The target is a bacterial protein, the transcription regulator PadR N-terminal domain-containing protein.

Target sequence: MANTESLENVVLELRRGVIVLAALSQLSSAEYGYSLLKKLADLGLEVDQGTLYPLLRRLEAQGLLESDWKIEESRPRRYYVVSAEGKKLLPKLKKEWAGIVSVMDKMLS

Starting binder: GEEDEEDEFGYTKKQKRLDREVEAVATKAVEELGKILSIAQLEKGFKLIHRVAKNAEEFIAMLQKAIKNNSVAYWNKMVDELKAKYKAMQ

Backbone model:
Amino acid sequence: MANTESLENVVLELRRGVIVLAALSQLSSAEYGYSLLKKLADLGLEVDQGTLYPLLRRLEAQGLLESDWKIEESRPRRYYVVSAEGKKLLPKLKKEWAGIVSVMDKMLS
Amino acid sequence: GEEDEEDEFGYTKKQKRLDREVEAVATKAVEELGKILSIAQLEKGFKLIHRVAKNAEEFIAMLQKAIKNNSVAYWNKMVDELKAKYKAMQ
């Protein structure tokens, strides 16, 4: 019986549902992939690089993020920030999240 | 095929590999073209290629070609062409 790994997988599935909202909420100012990874971890949401980086590119492709390149200490870094469309979507996602929390509180009580 | 196999967010193994290759080619461009171009010139070119390229493969190809040509004249011509193309896309 896969005890610890099975529990971790279930926990990761639960967390996956919020990663989009979490990333959008933290990109009001520009961040590059590693700095966002650390910012989320400091707030208690651990996301691995292999999950976060493709998500950022997908959100940009959907028009919810924008990116730009900066060269710092000879390193090119791709900075992401929420787009105008992402800013319009974010309040709607927050409201949806609040509704989910309310429903889940009733189900789990 | 295996390259089309999606992860939990609908992202393929090919796309994940291409993301890493984009970062690698950008790093190589800084290393090689940085000897003849300023940081501002490189940043402007990266921005324009990113905006005009249809996908990661095209981004990589454009930057690889610029690296191979290794010339200020090529870069400036590329930037001018990309500016015009981006304006036409709007």
């Amino acid at each position: 019986m896969a005890n610890t790994e099975s529990l971790e997988n279930v926990v990761l599935e639960l967390r996956r549902g919020v990663i989009v909202l979490a990333a959008l909420s933290q990109l009001s100012s520009a961040e590059y992939g590693y700095s966002l990874l650390k910012k989320l971890a400091d707030l208690g949401l651990e996301v691995d690089q292999g999950t976060l980086y493709p998500l950022l590119r997908r959100l940009e492709a959907q028009g919810l993020l924008e990116s730009d390149w900066k060269i710092e200490e000879s390193r090119p870094r791709r900075y992401y920030v929420v787009s105008a469309e992402g800013k319009k979507l974010l309040p709607k996602l927050k409201k949806e999240w609040a509704g989910i929390v309310s429903v889940m509180d009733k189900m789990l009580s | 095929g295996e390259e089309d196999e999606e992860d939990e967010f609908g992202y393929t193994k090919k796309q994940k590999r291409l993301d890493r290759e984009v970062e690698a080619v950008a790093t190589k461009a800084v290393e090689e073209l940085g000897k003849i171009l300023s940081i501002a010139q490189l940043e402007k070119g990266f921005k324009l290629i990113h905006r005009v390229a249809k996908n990661a493969e095209e981004f990589i190809a454009m930057l690889q070609k610029a690296i191979k040509n290794n010339s200020v004249a090529y870069w400036n011509k590329m930037v001018d062409e990309l500016k015009a193309k981006y304006k036409a896309m709007q």

All structures and effects on binding described here are computed predictions, and only experiments could confirm them.

The first step changes V to I at position 30, in the binder's first helix, where valine rests against the target's I71, S74 and P76. Predicted affinity is about the same, so the starting design remains the current lead. Isoleucine keeps those neighbors and also reaches target R75, but the extra methyl group seems to add little.

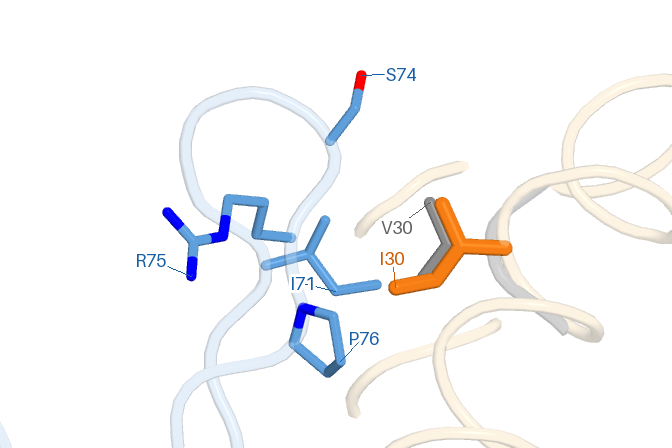
V to I at binder position 30, with the old side chain in gray, the new one in orange, and target I71, S74, R75 and P76 in blue. Each close-up shows one of several predicted models, with close polar atoms joined by dashes; the text counts only contacts that most of the models share.

Next is I to V at position 39, a residue of the second helix that touches target I71. This is expected to make little difference and is not kept. Valine still reaches I71, so the smaller side chain appears sufficient. Contacts gained elsewhere, including a salt bridge from binder R51 to target D68, bring no clear benefit.

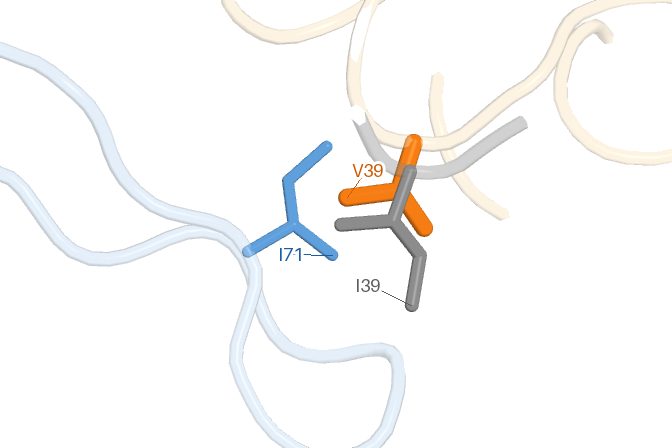
I to V at position 39, beside target I71.

In the third helix, F to Y at position 59 alters a ring that lies against target W69. The result is a poorer predicted binder, and phenylalanine stays. Tyrosine keeps the contact and adds a hydrogen bond to W69, which may not repay the cost of taking its hydroxyl out of water.

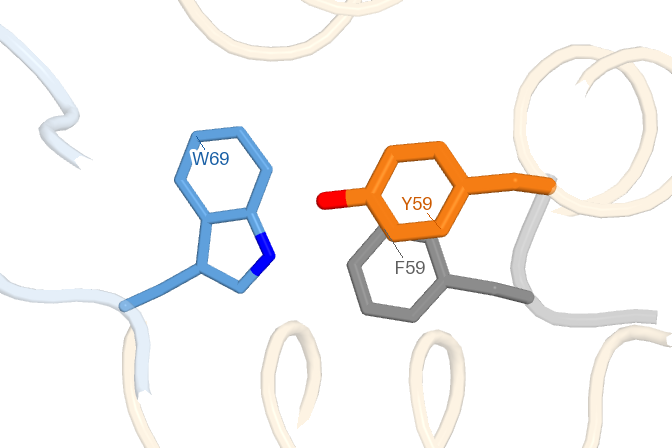
F to Y at position 59, beside target W69.

On the same helix, A to D at position 56 replaces a residue with no consistent target contact. Predicted affinity increases, and this design becomes the current lead. The aspartate forms a salt bridge with target R57, and that pairing of opposite charges is the likely reason. The second helix also adjusts: binder K47 and H50 gain hydrogen bonds to the backbone of target W69 and S67, respectively, while H50 lets go of target E60 and binder L42 eases away from target I71.

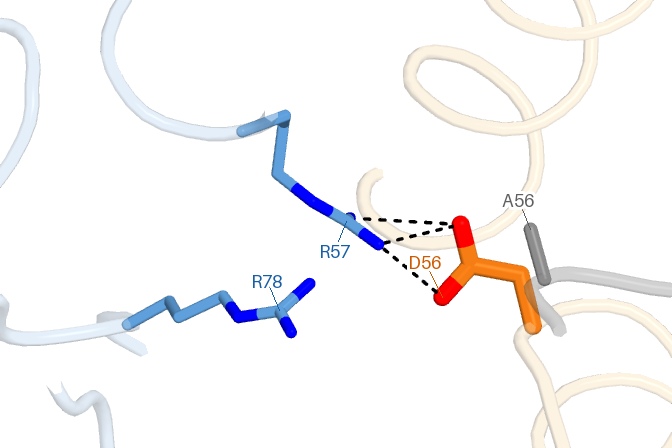
A to D at position 56, with target R57 and R78.

D to E at position 56 then lengthens the acid that pairs with target R57. Predicted binding hardly moves, and the current lead keeps aspartate. Glutamate forms salt bridges with both R57 and R78 of the target, so the charge seems to matter more than the exact reach.

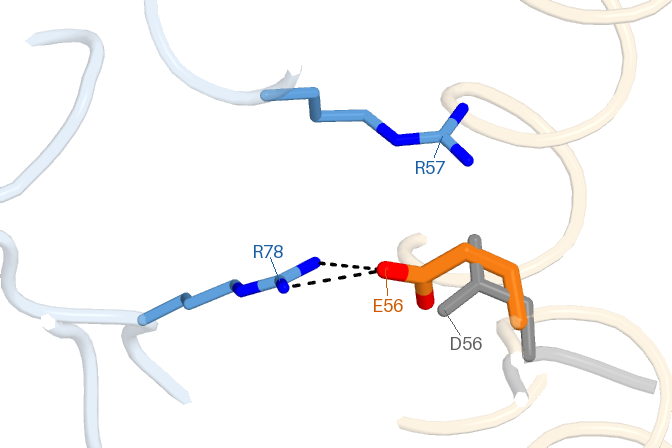
D to E at position 56, with target R57 and R78.

The next step is E to R at position 43, in the second helix. The glutamate lies along target K70 and I71 and hydrogen-bonds to the I71 backbone. The change is expected to hurt badly and is dropped. Arginine only grazes target W69, K70 and I71, and binder K47 loses its bond to the W69 backbone. A carboxylate can accept a hydrogen bond from a backbone NH, whereas the arginine side chain cannot, and a positive charge near K70 may add to the penalty.

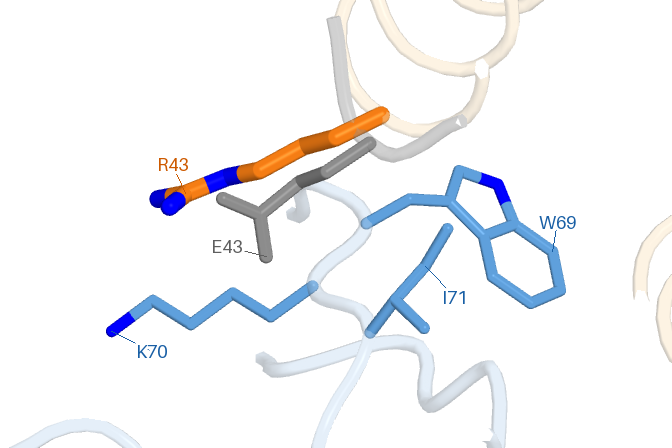
E to R at position 43, with target W69, K70 and I71.

Two changes come together: Q to E at position 15, in the first helix, and F to K at position 59. The glutamine only brushes target R57, while the phenylalanine sits against target W69. Predicted affinity decreases, and neither is kept. Binder E15 finds no stable partner, and K59 brings a positive charge close to target R78. Elsewhere, binder D19 gains a salt bridge to R78 and V30 loses touch with target I71. Trading an aromatic contact for charge repulsion is a plausible cause, though the two changes cannot be separated.

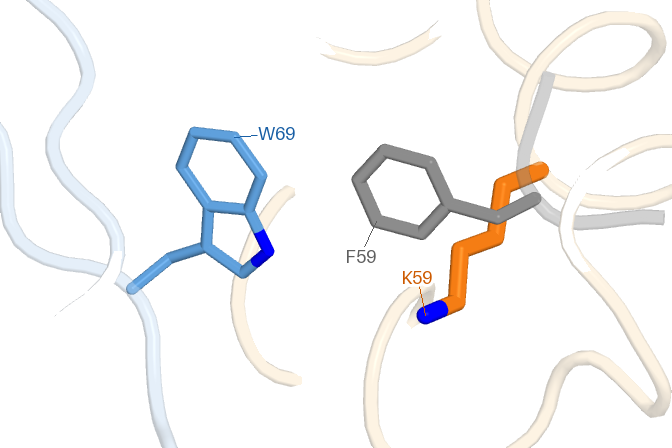
F to K at position 59, beside target W69.

T to F at position 27 enlarges a first-helix residue that makes only slight contact with target P76. The predicted effect is neutral, so threonine stays. The new ring leans on target R75 and P76, but this added contact does not translate into a gain.

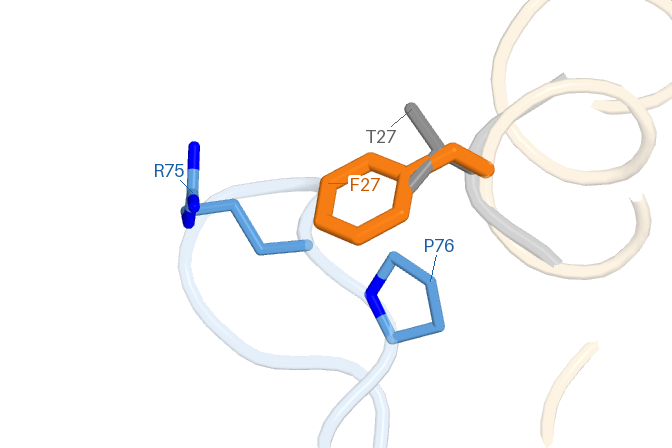
T to F at position 27, with target R75 and P76.

Also in the first helix, K to M at position 16 removes a charge that has no lasting contact with the target in the current lead. The design is an equally good predicted binder, more or less, and is set aside. Methionine finds no regular partner either, which probably explains the indifference.

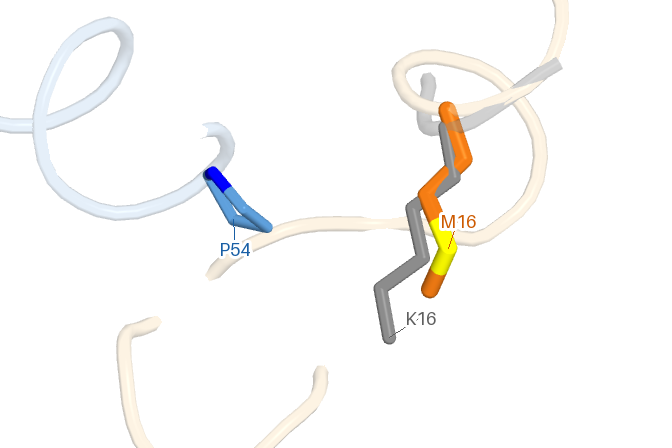
K to M at position 16, with target P54.

Y to F at position 74 takes a hydroxyl from a fourth-helix residue that lies away from the target. Predicted affinity is essentially unchanged, and tyrosine is retained. Phenylalanine is likewise out of reach of the target, so it presumably has little influence on the interface.

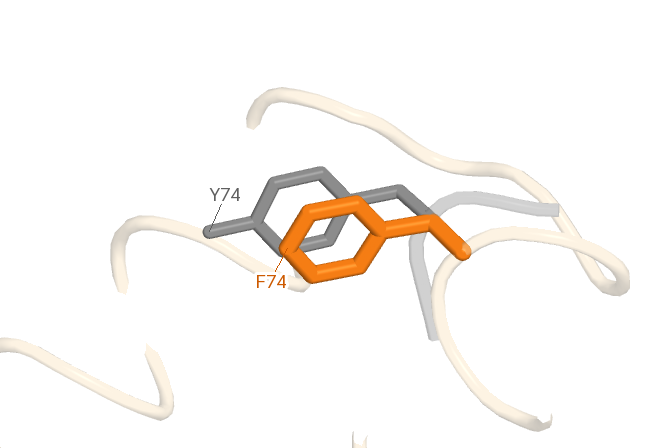
Y to F at position 74, with no target residue near enough to be drawn.

D to Y at position 56 puts an aromatic ring in place of the acid paired with target R57. Predicted affinity decreases sharply, and the current lead stands. Tyrosine touches and hydrogen-bonds to both R57 and R78 of the target, but cannot form a salt bridge. Binder K47 and H50 also lose their bonds to the target backbone. Neutral contacts appear to be a poor substitute for the charge, and the bulky ring may disturb the neighboring helix's fit.

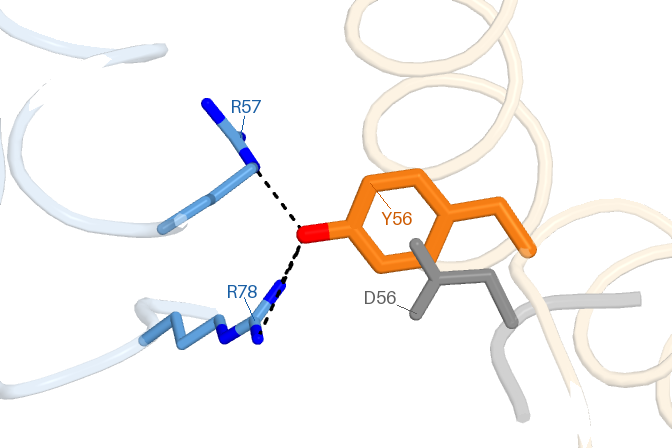
D to Y at position 56, with target R57 and R78.

The following step combines K to I at position 47 with F to A at position 59. The lysine, in the second helix, has a salt bridge to target D68 and a hydrogen bond to the backbone of target W69, which the phenylalanine also touches. This is a much poorer predicted binder and is discarded. Isoleucine still meets D68 but makes neither polar interaction, alanine falls short of the target, and binder H50 loses its bond to the target's S67 backbone. Either change could account for much of the loss.

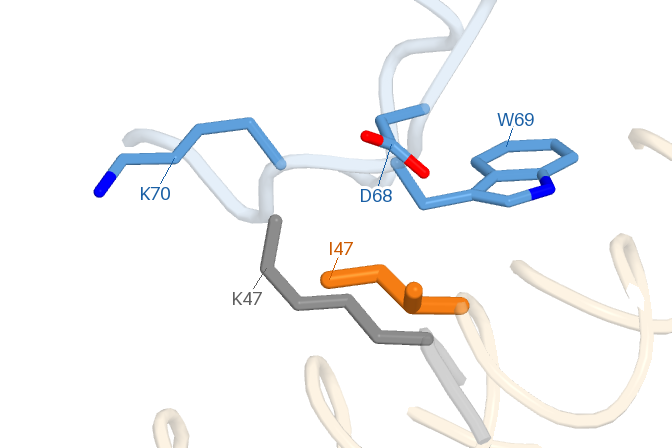
K to I at position 47, with target D68, W69 and K70.

D to K at position 19 reverses the charge of a first-helix residue that forms a salt bridge with target R57. It is expected neither to help nor to hurt much, and is not adopted. Lysine lies against target Q49 and Y53 instead. The binder's N-terminal loop gains contacts with target L12 and I19, while binder K47 loses its salt bridge and backbone bond. The acid at position 19 seems dispensable, although gains and losses may be cancelling.

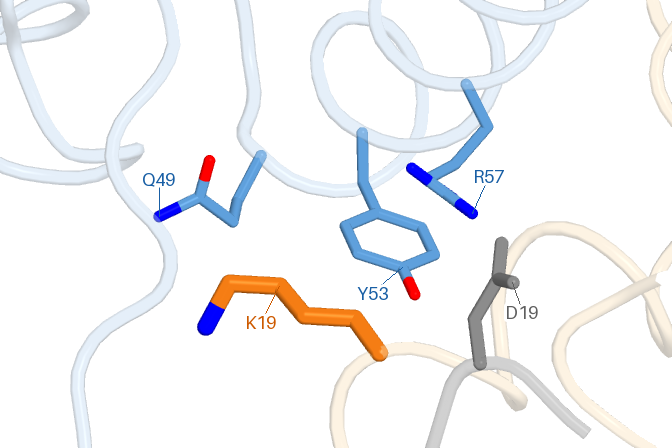
D to K at position 19, with target Q49, Y53 and R57.

E to D at position 8 is paired with L to F at position 42. The glutamate, in the N-terminal loop, rests on target R16, and the leucine, in the second helix, just skims target I71. Together they are expected to hurt, so both are dropped. The shorter acid loses its hold on the target, while phenylalanine settles against I71. Binder E43, F46 and K47 each give up some contact, which could reflect crowding by the ring, but the loss in the loop may matter as much.

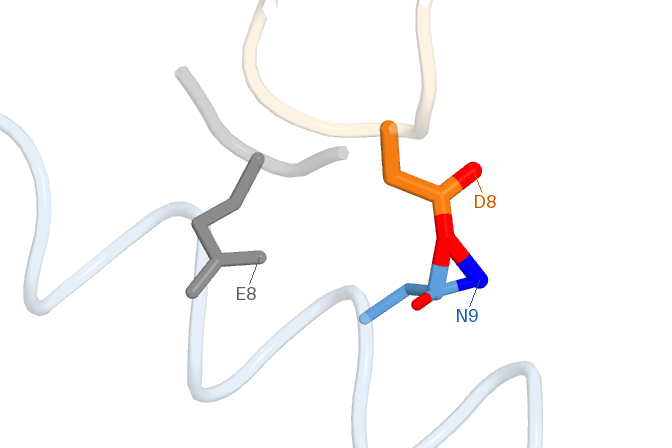
E to D at position 8, with target N9 and the old binder overlaid on the new pose.

H to Q at position 50 changes a second-helix residue that touches target W69 and hydrogen-bonds to both the side chain and backbone of target S67. Predicted affinity decreases, and the current lead is unchanged. Glutamine bonds to target E60, S67, W69 and R78, yet the bond to the S67 backbone disappears, as do binder K47's bond to the W69 backbone and binder R51's salt bridge to target D68. A close fit to this target strand may be worth more than extra side-chain partners.

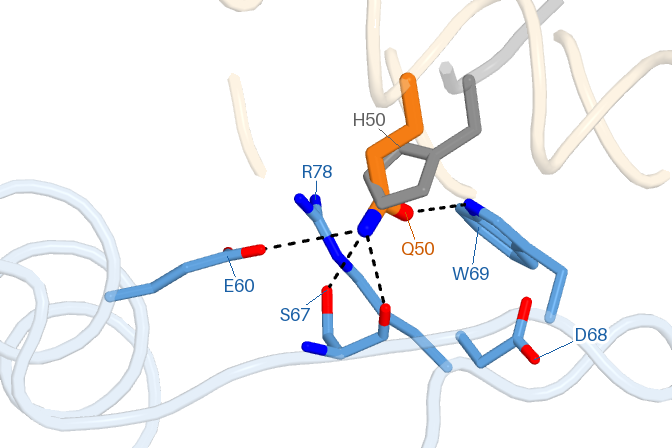
H to Q at position 50, with target E60, S67, D68, W69 and R78.

Another step joins F to Y at position 9 with H to N at position 50. The phenylalanine, in the loop, contacts target R16 and T51 and bonds through its backbone to target R58, while the histidine holds target S67 and W69. The pair gives a better predicted binder, which becomes the current lead. Tyrosine keeps R16 and T51 and adds target L12, though the R58 bond goes. Asparagine preserves the histidine's contacts, including the backbone bond that glutamine lost, and adds a hydrogen bond to W69. Elsewhere, the backbone of binder E8 bonds to R16, and binder D19 loses its salt bridge to target R57. The shorter amide may suit the strand, but neither change is tested alone.

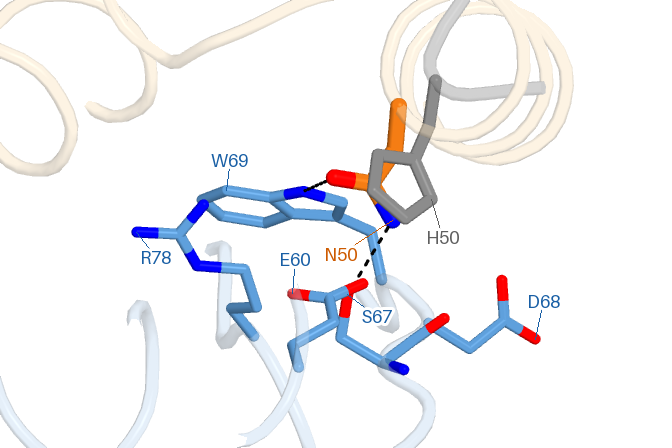
H to N at position 50, with target E60, S67, D68, W69 and R78.

D to I at position 19 replaces an acid that now just rests against target Y53. This is expected to help, and it joins the current lead. Isoleucine spreads across Y53, P54 and R57 on a target helix. The two rings and the aliphatic part of the arginine probably favor a compact hydrophobic partner over an unpaired charge.

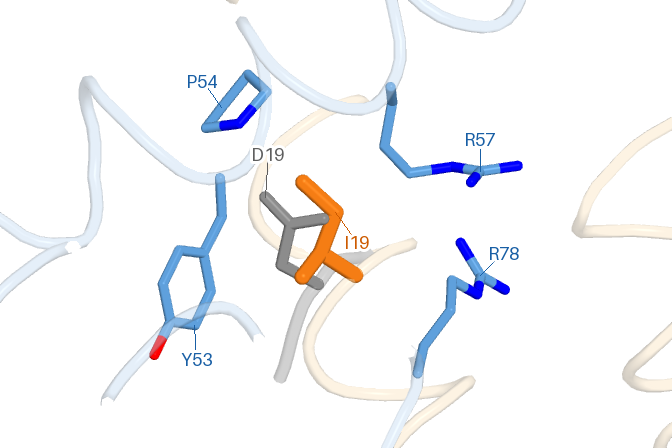
D to I at position 19, with target Y53, P54, R57 and R78.

D to A at position 56 restores the original residue where the aspartate now has salt bridges to target R57 and R78. Predicted affinity decreases, so aspartate stays. Alanine scarcely reaches R57, and binder K47 loses its bond to the backbone of target W69. The acid appears to remain useful in this altered interface.

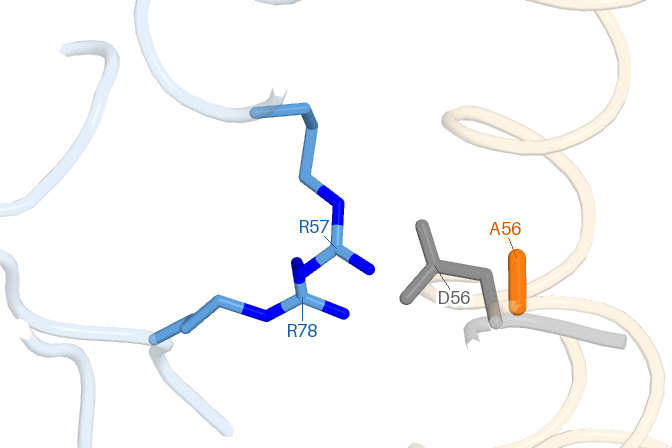
D to A at position 56, with target R57 and R78.

The best design overall carries F to Y at position 9, D to I at position 19, H to N at position 50 and A to D at position 56. It is a far better predicted binder than the starting design, and its interface is modelled with confidence.

Final binder: GEEDEEDEYGYTKKQKRLIREVEAVATKAVEELGKILSIAQLEKGFKLINRVAKNDEEFIAMLQKAIKNNSVAYWNKMVDELKAKYKAMQ

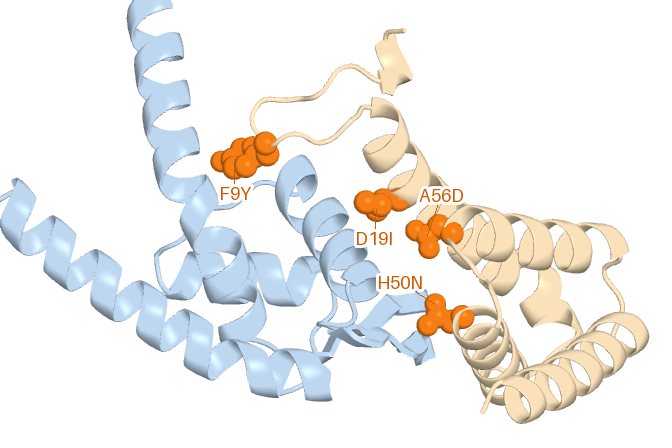
The whole final complex, with the target in pale blue, the binder in pale orange and the side chains that differ from the start as orange spheres.

For this target, the predictions favor an acid at binder position 56, either D or E, facing target R57 and R78, and a hydrophobic residue such as isoleucine at position 19, against target Y53 and P54. They also favor hydrogen bonds to the backbone of the target strand from S67 to I71, supplied by binder E43, K47 and N50. Binder V22, A26, F46 and F59 give target W69 a nonpolar surround, and binder Y9 covers target L12, R16, I19 and T51, although Y9 and N50 are supported only as a pair.

The predictions argue against alanine or tyrosine at binder position 56, arginine at 43, glutamine at 50 and tyrosine at 59. The paired changes that remove F59, or shorten E8 while enlarging L42, are also expected to hurt. Extra bulk at positions 27 and 30 brings no predicted gain, and new contacts tend to be a poor trade when they cost hydrogen bonds to the target's backbone.